Side-chain swaps in a nanobody against an archaeal nucleotidyl transferase domain

Target sequence: MPIYNELASIILKTEGVAKELQDSLSEIGVEAAFIYGSFASGKAGIDSDIDVFIIGEGNEDELIIKIREAERRLSREINYVLFTAKEFKRRERNKDPFVLNVLKEPKSMLVGDLSDLR

Starting nanobody: QVQLQESGGGLVQPGGSLRLSCAASGRTDGRQFMSWFRQAPGKEREFVAVAMKSGGRAFYADSVQGRFTVSRDDAKNTVYLQMNSLKPEDTAVYYCAIAKIPTDTSPNPYWGQGTQVTVSA

Predicted complex (target, then binder):
Amino acid sequence: MPIYNELASIILKTEGVAKELQDSLSEIGVEAAFIYGSFASGKAGIDSDIDVFIIGEGNEDELIIKIREAERRLSREINYVLFTAKEFKRRERNKDPFVLNVLKEPKSMLVGDLSDLR
Amino acid sequence: QVQLQESGGGLVQPGGSLRLSCAASGRTDGRQFMSWFRQAPGKEREFVAVAMKSGGRAFYADSVQGRFTVSRDDAKNTVYLQMNSLKPEDTAVYYCAIAKIPTDTSPNPYWGQGTQVTVSA
Repeated sequence: MPIYNELASIILKTEGVAKELQDSLSEIGVEAAFIYGSFASGKAGIDSDIDVFIIGEGNEDELIIKIREAERRLSREINYVLFTAKEFKRRERNKDPFVLNVLKEPKSMLVGDLSDLR
Repeated sequence: QVQLQESGGGLVQPGGSLRLSCAASGRTDGRQFMSWFRQAPGKEREFVAVAMKSGGRAFYADSVQGRFTVSRDDAKNTVYLQMNSLKPEDTAVYYCAIAKIPTDTSPNPYWGQGTQVTVSA
């Protein structure tokens, strides 16, 4: 694989990933969503997955369809977690190690605002 | 359905080391996170560690932080747990799980059969 094509692909995907996902997730009406992990920290490699944290009450089947469509357009796997607002607040209150760690790391907001979820 | 097979358990002296492995096969139905849990006799199953896919990101329970290292080999669909500086308190059946949320315990995870780890004083 040519190095030029790899560099161009990484730059284009990191710059456009948030917009593509924001558009897809906004149609569903989730309460909040953000990218975390290597894409949010700017350290994504050529094989890095996109990590998405989603808070909402919507139909997960519809979410899965949108996620799979985004994977095809971005040519990358998307790993997502889905919490209801109630479950997210409960895990934050109970100091769930996954939730606390994600909240302490860089995030790229796609939909909504975490402060609204308290 | 998904099948999870743990291996690598055994008897070890305090201060010793073990390496567990868990291979996944079959369809995971959207479950992307492979985790280790453990259950000591008379206690509830507790979270130990999870490896995120690709890039080596990991999260640990406080009780094992700094002593255990979790990793994944995505080509083999296998998660590993390197356990160092083992203590009698680490004695438990260790379970591999695959879930939609890394720290979830029920009802969503699929579980392996478990592998016994015994640290005898």

The target was a polymerase nucleotidyl transferase domain-containing protein from a Methanophagales archaeon, possibly just one domain of it. The site combined strand residues Asn79 to Phe83, helical residues including Glu60, Arg91, Phe98 and Asn101, and loop residues such as Tyr36 and Asp96. The nanobody met it mainly through CDR2 and CDR3.

All structures and outcomes here were computed predictions, with nothing measured in a laboratory. Numbering runs sequentially along each chain, without an antibody scheme. Each mutant was built on and compared with the reference, the best design up to that point.

1. With K100Q, predicted binding came out weaker than for the reference, the starting nanobody. Lys100 in CDR3 had formed a salt bridge with target Glu60, and the mutant could not be placed reliably. Glutamine is polar but neutral, so the missing positive charge was the likely cost.

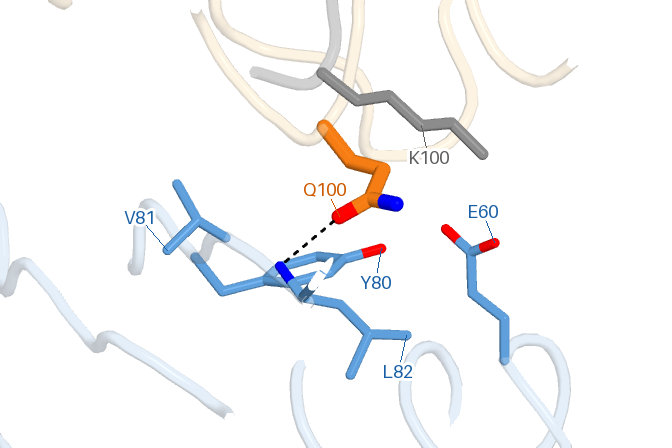
K100Q near target Glu60 and Tyr80, with the old side chain gray, the new one orange and target residues blue. Only one of the repeated predictions is pictured each time, with dashes for its possible hydrogen bonds; some don't hold up in repeat predictions, and the text doesn't count them.

2. Next came P102A, and predicted affinity worsened. Pro102 in CDR3 had rested against target Phe98, whereas the alanine mutant had no dependable pose. Proline both packs well on aromatic rings and restricts the backbone, and either property may have mattered.

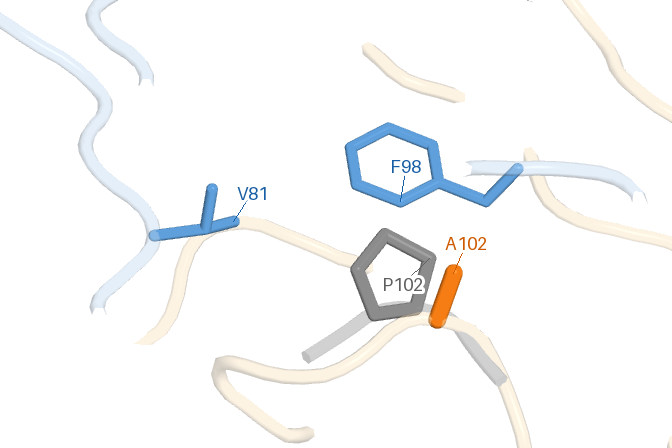
P102A overlaid on the reference pose, with target Val81 and Phe98.

3. Given D104N, the nanobody was expected to bind worse. Asp104 in CDR3 had paired with target Arg91, and the mutant's placement was uncertain. Asparagine keeps the size and removes the charge, which suggested that the salt bridge was important.

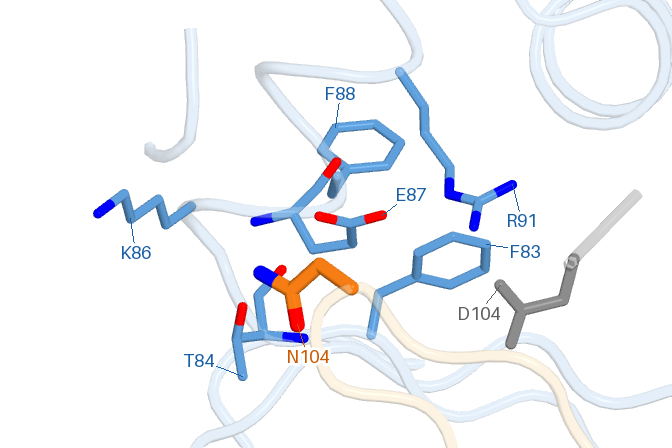
D104N overlaid on the reference pose, near target Glu87 and Arg91.

4. With S54Y, modelled binding was about equal to that of the reference, which was retained. Ser54 in CDR2 had only grazed target Asp49, so there was little direct contact to lose. The mutant's pose was unresolved, leaving the fit of the large ring unknown.

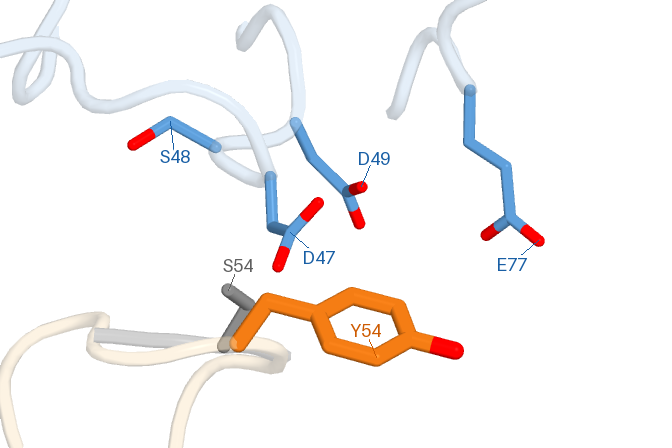
S54Y near target Ser48, Asp49 and Glu77.

5. M52E lowered predicted affinity. Met52 in CDR2 had lain against target Tyr36 and Phe98, and no trustworthy arrangement emerged with glutamate. Burying a carboxylate against those rings, close to target Asp51, would probably be costly.

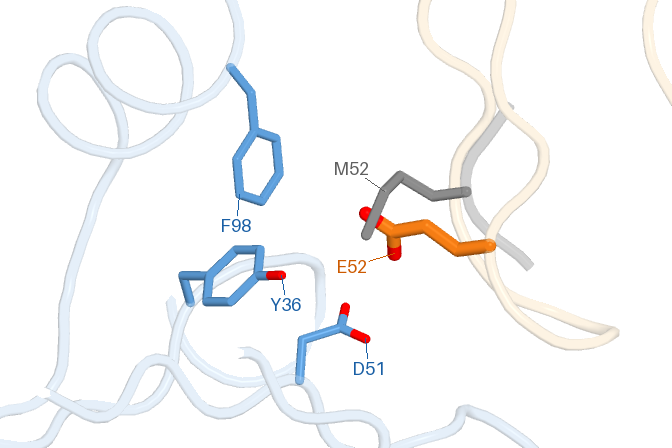
M52E with target Tyr36, Asp51 and Phe98.

6. Given F59Y, the nanobody was expected to bind better, and this mutant became the reference. Phe59 in CDR2 had packed against target Phe98 and Asn101. Tyrosine kept both contacts, extended to target Val102 and Glu105, and hydrogen-bonded to Glu105, while binder Arg57 settled against target Gly37. The added hydroxyl apparently reached a polar partner without sacrificing ring packing.

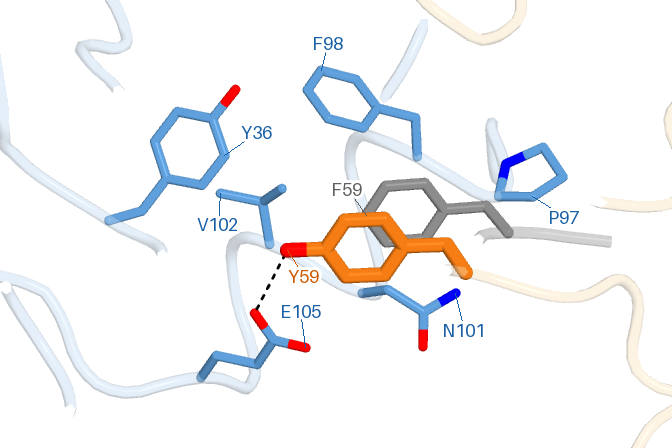
F59Y with target Phe98, Asn101, Val102 and Glu105.

7. With T103I, predicted binding came out far weaker than for the new reference. Thr103 in CDR3 had hydrogen-bonded to target Arg91 and Asp96 while packing against Asp96 and Phe98. The mutant had no reliable pose. Isoleucine is larger and lacks a hydroxyl, probably a poor match for those charged neighbors.

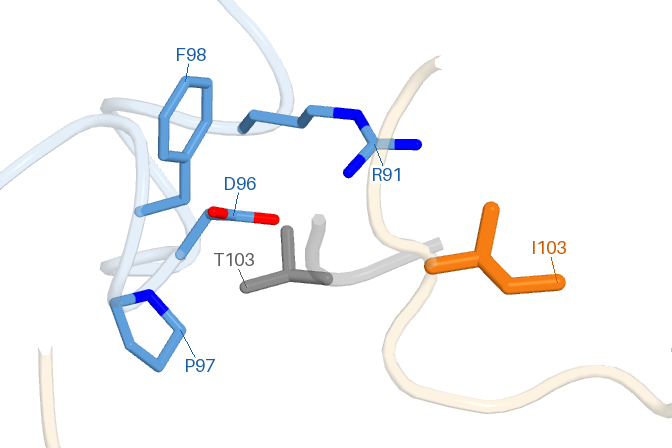
T103I overlaid on the reference pose, with target Arg91, Asp96 and Phe98.

8. P102I followed, and predicted affinity fell sharply. The proline's contact with target Phe98 gave way to an uncertain placement. A larger hydrophobic side chain was evidently no substitute, pointing to proline's particular shape or backbone restraint.

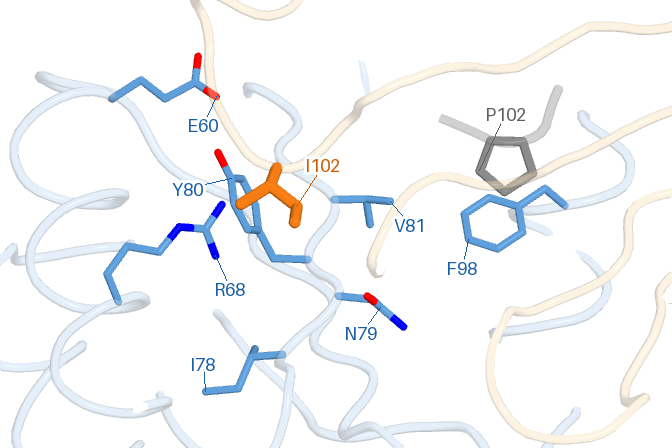
P102I overlaid on the reference pose, near target Val81 and Phe98.

9. Given Y59L, P102D and T103L together, the nanobody was expected to bind far worse. The swaps removed the tyrosine bonded to target Glu105, the proline on target Phe98 and the threonine bonded to target Arg91 and Asp96. No convincing complex resulted, and the loss could not be divided among them.

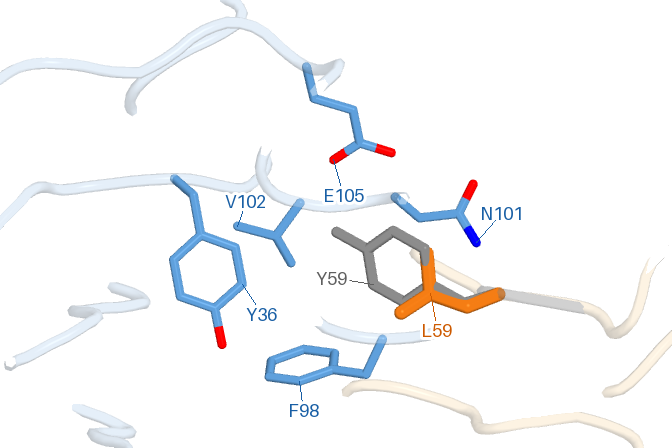
Y59L overlaid on the reference pose, with target Phe98, Asn101 and Glu105.

10. With P102A, now on the Tyr59 background, modelled binding came out far weaker than for the reference. The proline ring was again gone from target Phe98, and the pose was again doubtful. The extra CDR2 contacts did not appear to compensate for this CDR3 change.

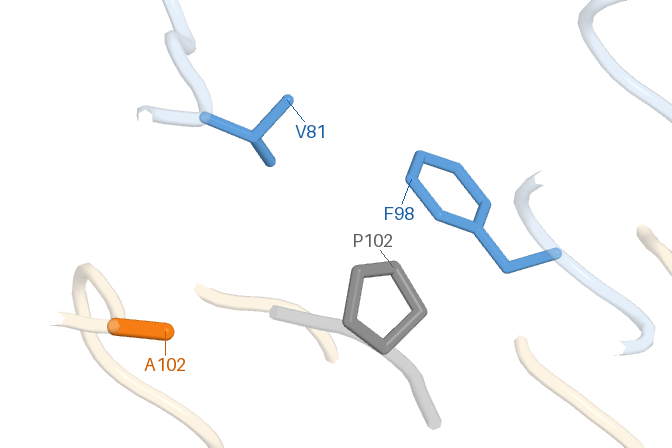
P102A overlaid on the reference pose, beside target Val81 and Phe98.

11. Q32R, Y59F and T103V went in together, and predicted affinity worsened. Gln32 in CDR1 had only brushed target Asn79. The other swaps each removed a hydroxyl, from residues bonded to target Glu105 and to target Arg91 and Asp96. That was a plausible cause, but the mutant could not be positioned with confidence and no swap was isolated.

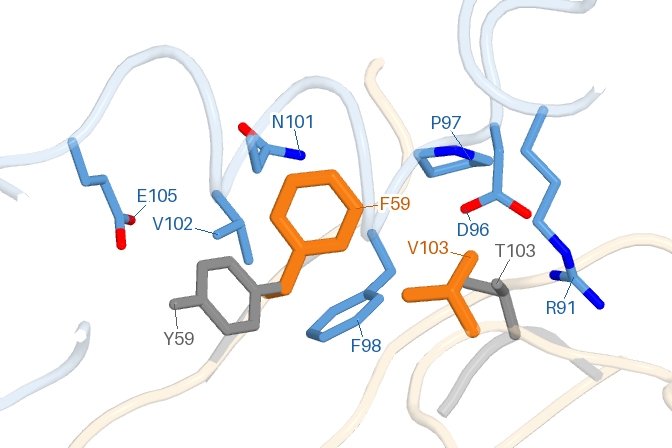
Y59F and T103V overlaid on the reference pose, with target Arg91, Asp96, Phe98 and Glu105.

12. Given F33W, the nanobody was expected to bind worse. Phe33 in CDR1 had packed against Val81 on the target's strand, and the tryptophan mutant found no settled position. The larger indole may not have fitted the available space.

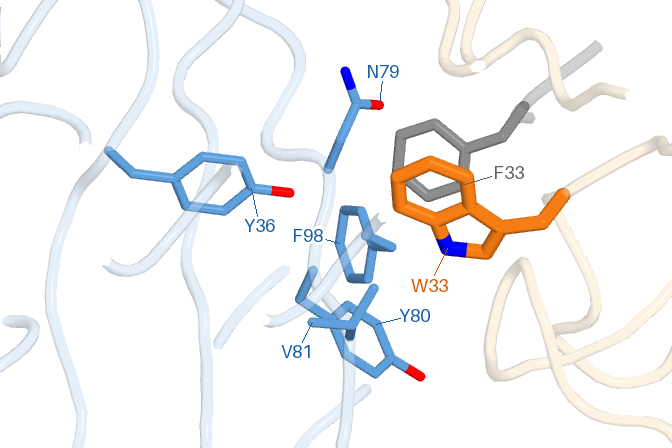
F33W near target Tyr36, Tyr80 and Val81.

13. With P102Q, predicted binding came out far weaker than for the reference. A flexible polar chain replaced the ring on target Phe98, and the pose was unreliable. Small, hydrophobic and polar replacements had now all lost ground, suggesting a need for proline itself.

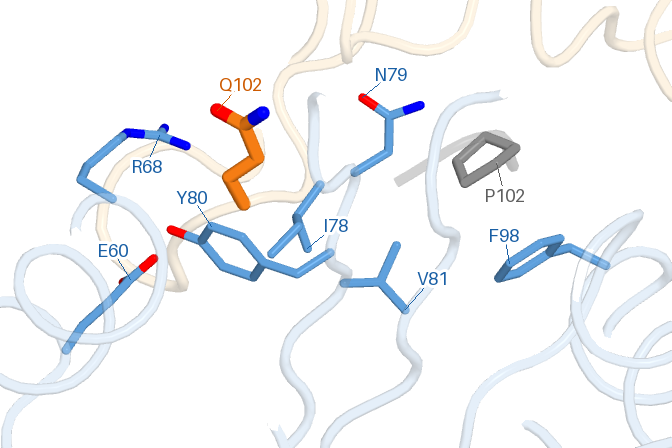
P102Q overlaid on the reference pose, near target Tyr80, Val81 and Phe98.

14. G55D greatly improved predicted affinity and was carried into the reference. Gly55 in CDR2 had made no steady target contact. The aspartate sat near target Asp51, a like-charge pairing that did not explain the gain. Elsewhere, binder Ser54 gained a hydrogen bond to Asp51, and binder Phe33 packed against target Tyr80. Replacing a flexible glycine may have steadied the loop in a useful shape.

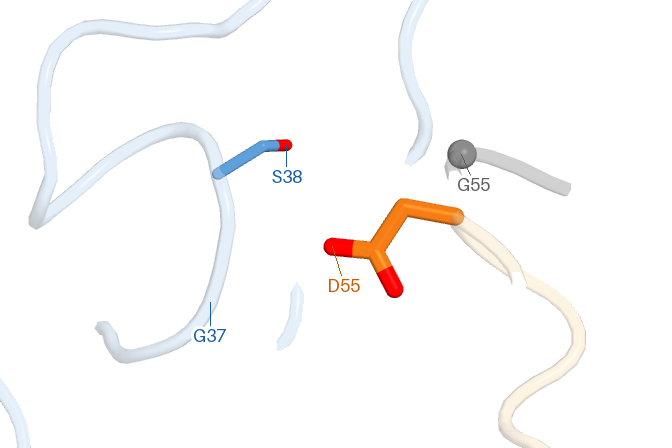
G55D beside target Gly37 and Ser38.

15. Given I101L, the nanobody was expected to bind far worse. Ile101 in CDR3 had packed against target Phe83. Leucine kept that contact and reached target Arg91, which also gained a hydrogen bond from the backbone of binder Pro102. However, binder Asp104 came close to the like-charged target Glu87, while binder Phe33 and Met52 lost their packing on target Tyr80 and Tyr36, respectively. Moving the side chain's branch point seemed to shift the wider interface.

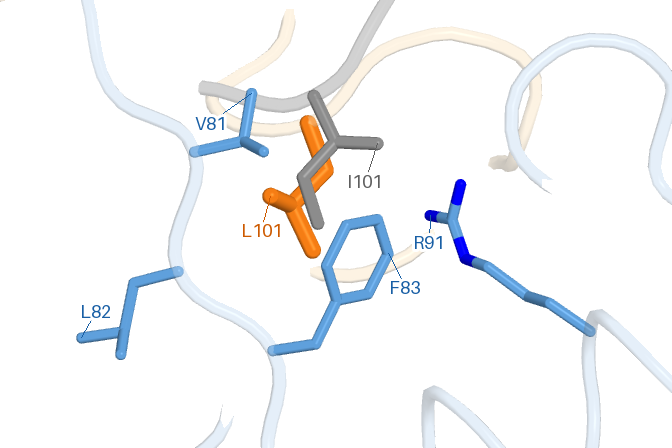
I101L with target Val81, Phe83 and Arg91.

16. With K53Y, Y59F and D104E, modelled binding came out far weaker than for the reference. Lys53 in CDR2 had formed salt bridges with target Asp49 and Glu77, which tyrosine cannot make. The other swaps removed the hydroxyl bonded to target Glu105 and lengthened the acid paired with target Arg91. The mutant had no credible pose, and individual effects stayed unresolved.

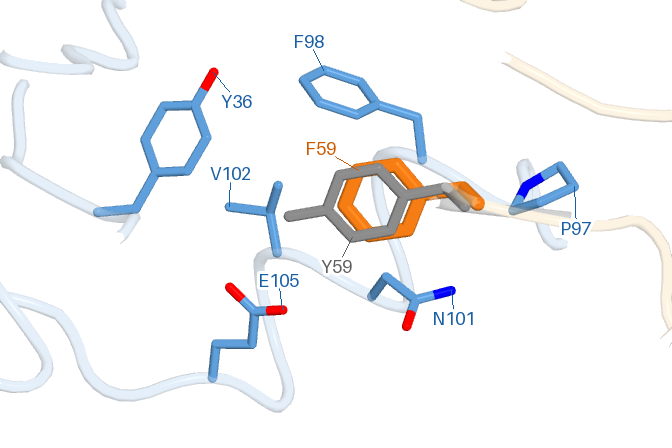
Y59F with target Phe98, Asn101 and Glu105.

17. G30D, R57H and P109N together improved predicted affinity, and all three entered the reference. Position 30 in CDR1 and position 109 in CDR3 made no steady target contact before or after. In CDR2, His57 kept the arginine's packing on target Gly37 and added a hydrogen bond to target Glu105. Binder Asp55 also no longer sat close to target Asp51. These changes could have helped, but no single swap could be credited.

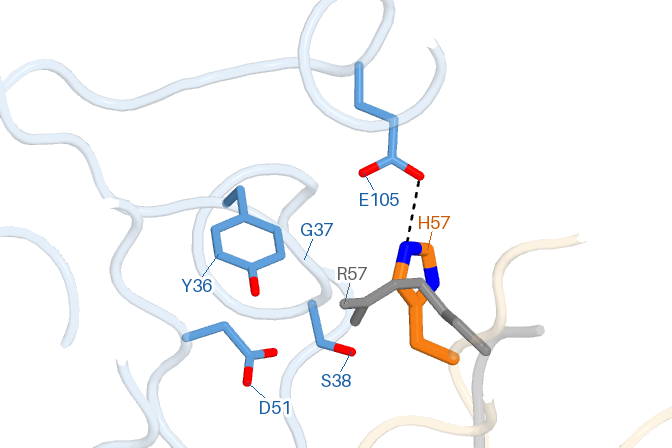
R57H with target Tyr36, Gly37 and Glu105.

18. Given Q32Y, the nanobody was expected to bind no differently, and the reference stood. Neither glutamine nor tyrosine at this CDR1 position held a steady target contact, so the ring apparently had nothing to pack against.

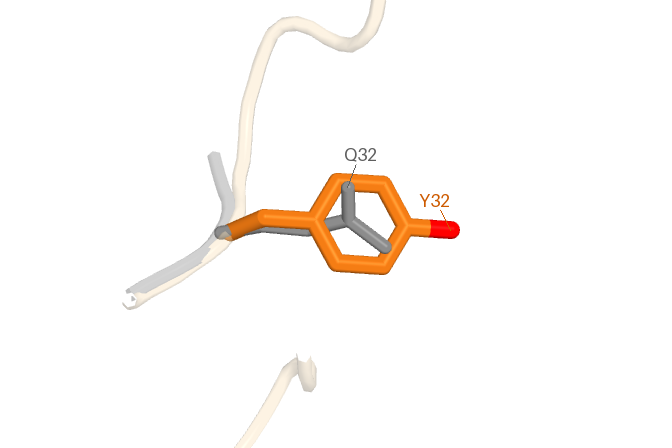
Q32Y, with no target residue near enough to be drawn.

19. With D55V, predicted binding came out about equal to that of the reference, so aspartate stayed. Asp55 had by then been hydrogen-bonding to target Ser38 and Ser48, whereas valine made no steady contact. Binder His57 lost its bond to target Glu105 but packed on target Tyr36, binder Met52 moved from Tyr36 to target Phe98, and binder Ser54 bonded to target Asn79. The earlier gain at position 55 therefore probably owed more to replacing glycine than to adding charge.

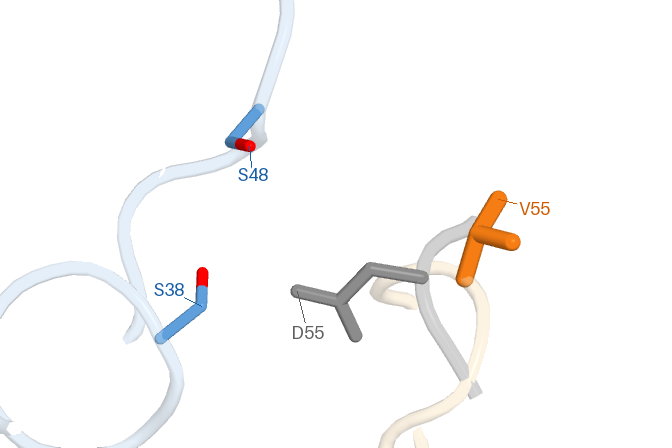
D55V beside target Ser38 and Ser48.

The best design was mutant 17, carrying G30D, G55D, R57H, F59Y and P109N. It was predicted to bind far better than the start, with a confidently modelled interface.

Final nanobody: QVQLQESGGGLVQPGGSLRLSCAASGRTDDRQFMSWFRQAPGKEREFVAVAMKSDGHAYYADSVQGRFTVSRDDAKNTVYLQMNSLKPEDTAVYYCAIAKIPTDTSPNNYWGQGTQVTVSA

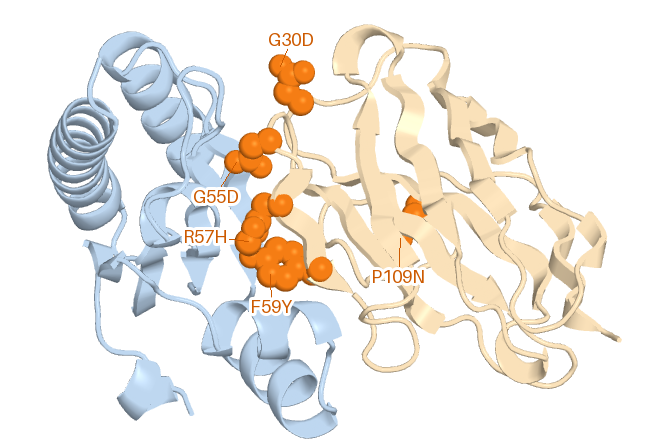
The final complex, with the target pale blue, the binder pale orange and side chains that differ from the start as orange spheres.

Overall, the predictions favored keeping the binder's CDR3 core intact. That meant a positive Lys100 for target Glu60, a beta-branched Ile101 on target Val81 and Phe83, and Pro102 against target Phe98. It also meant the small, hydroxyl-bearing Thr103 for target Arg91 and Asp96, and a negative Asp104 for Arg91.

Elsewhere in the binder, they favored Phe33 on target Val81, a hydrophobic Met52 by target Tyr36, and Tyr59 spanning target Phe98 to Glu105. Position 55 did better with aspartate than glycine, and valine served about as well. His57 was supported only as part of a combination, while positions 32 and 54 tolerated tyrosine without benefit. The changes to avoid, on these predictions, were neutralizing the CDR3 salt bridges, replacing Pro102, making position 103 hydrophobic, putting an acid at 52, enlarging Phe33, and even exchanging Ile101 for leucine.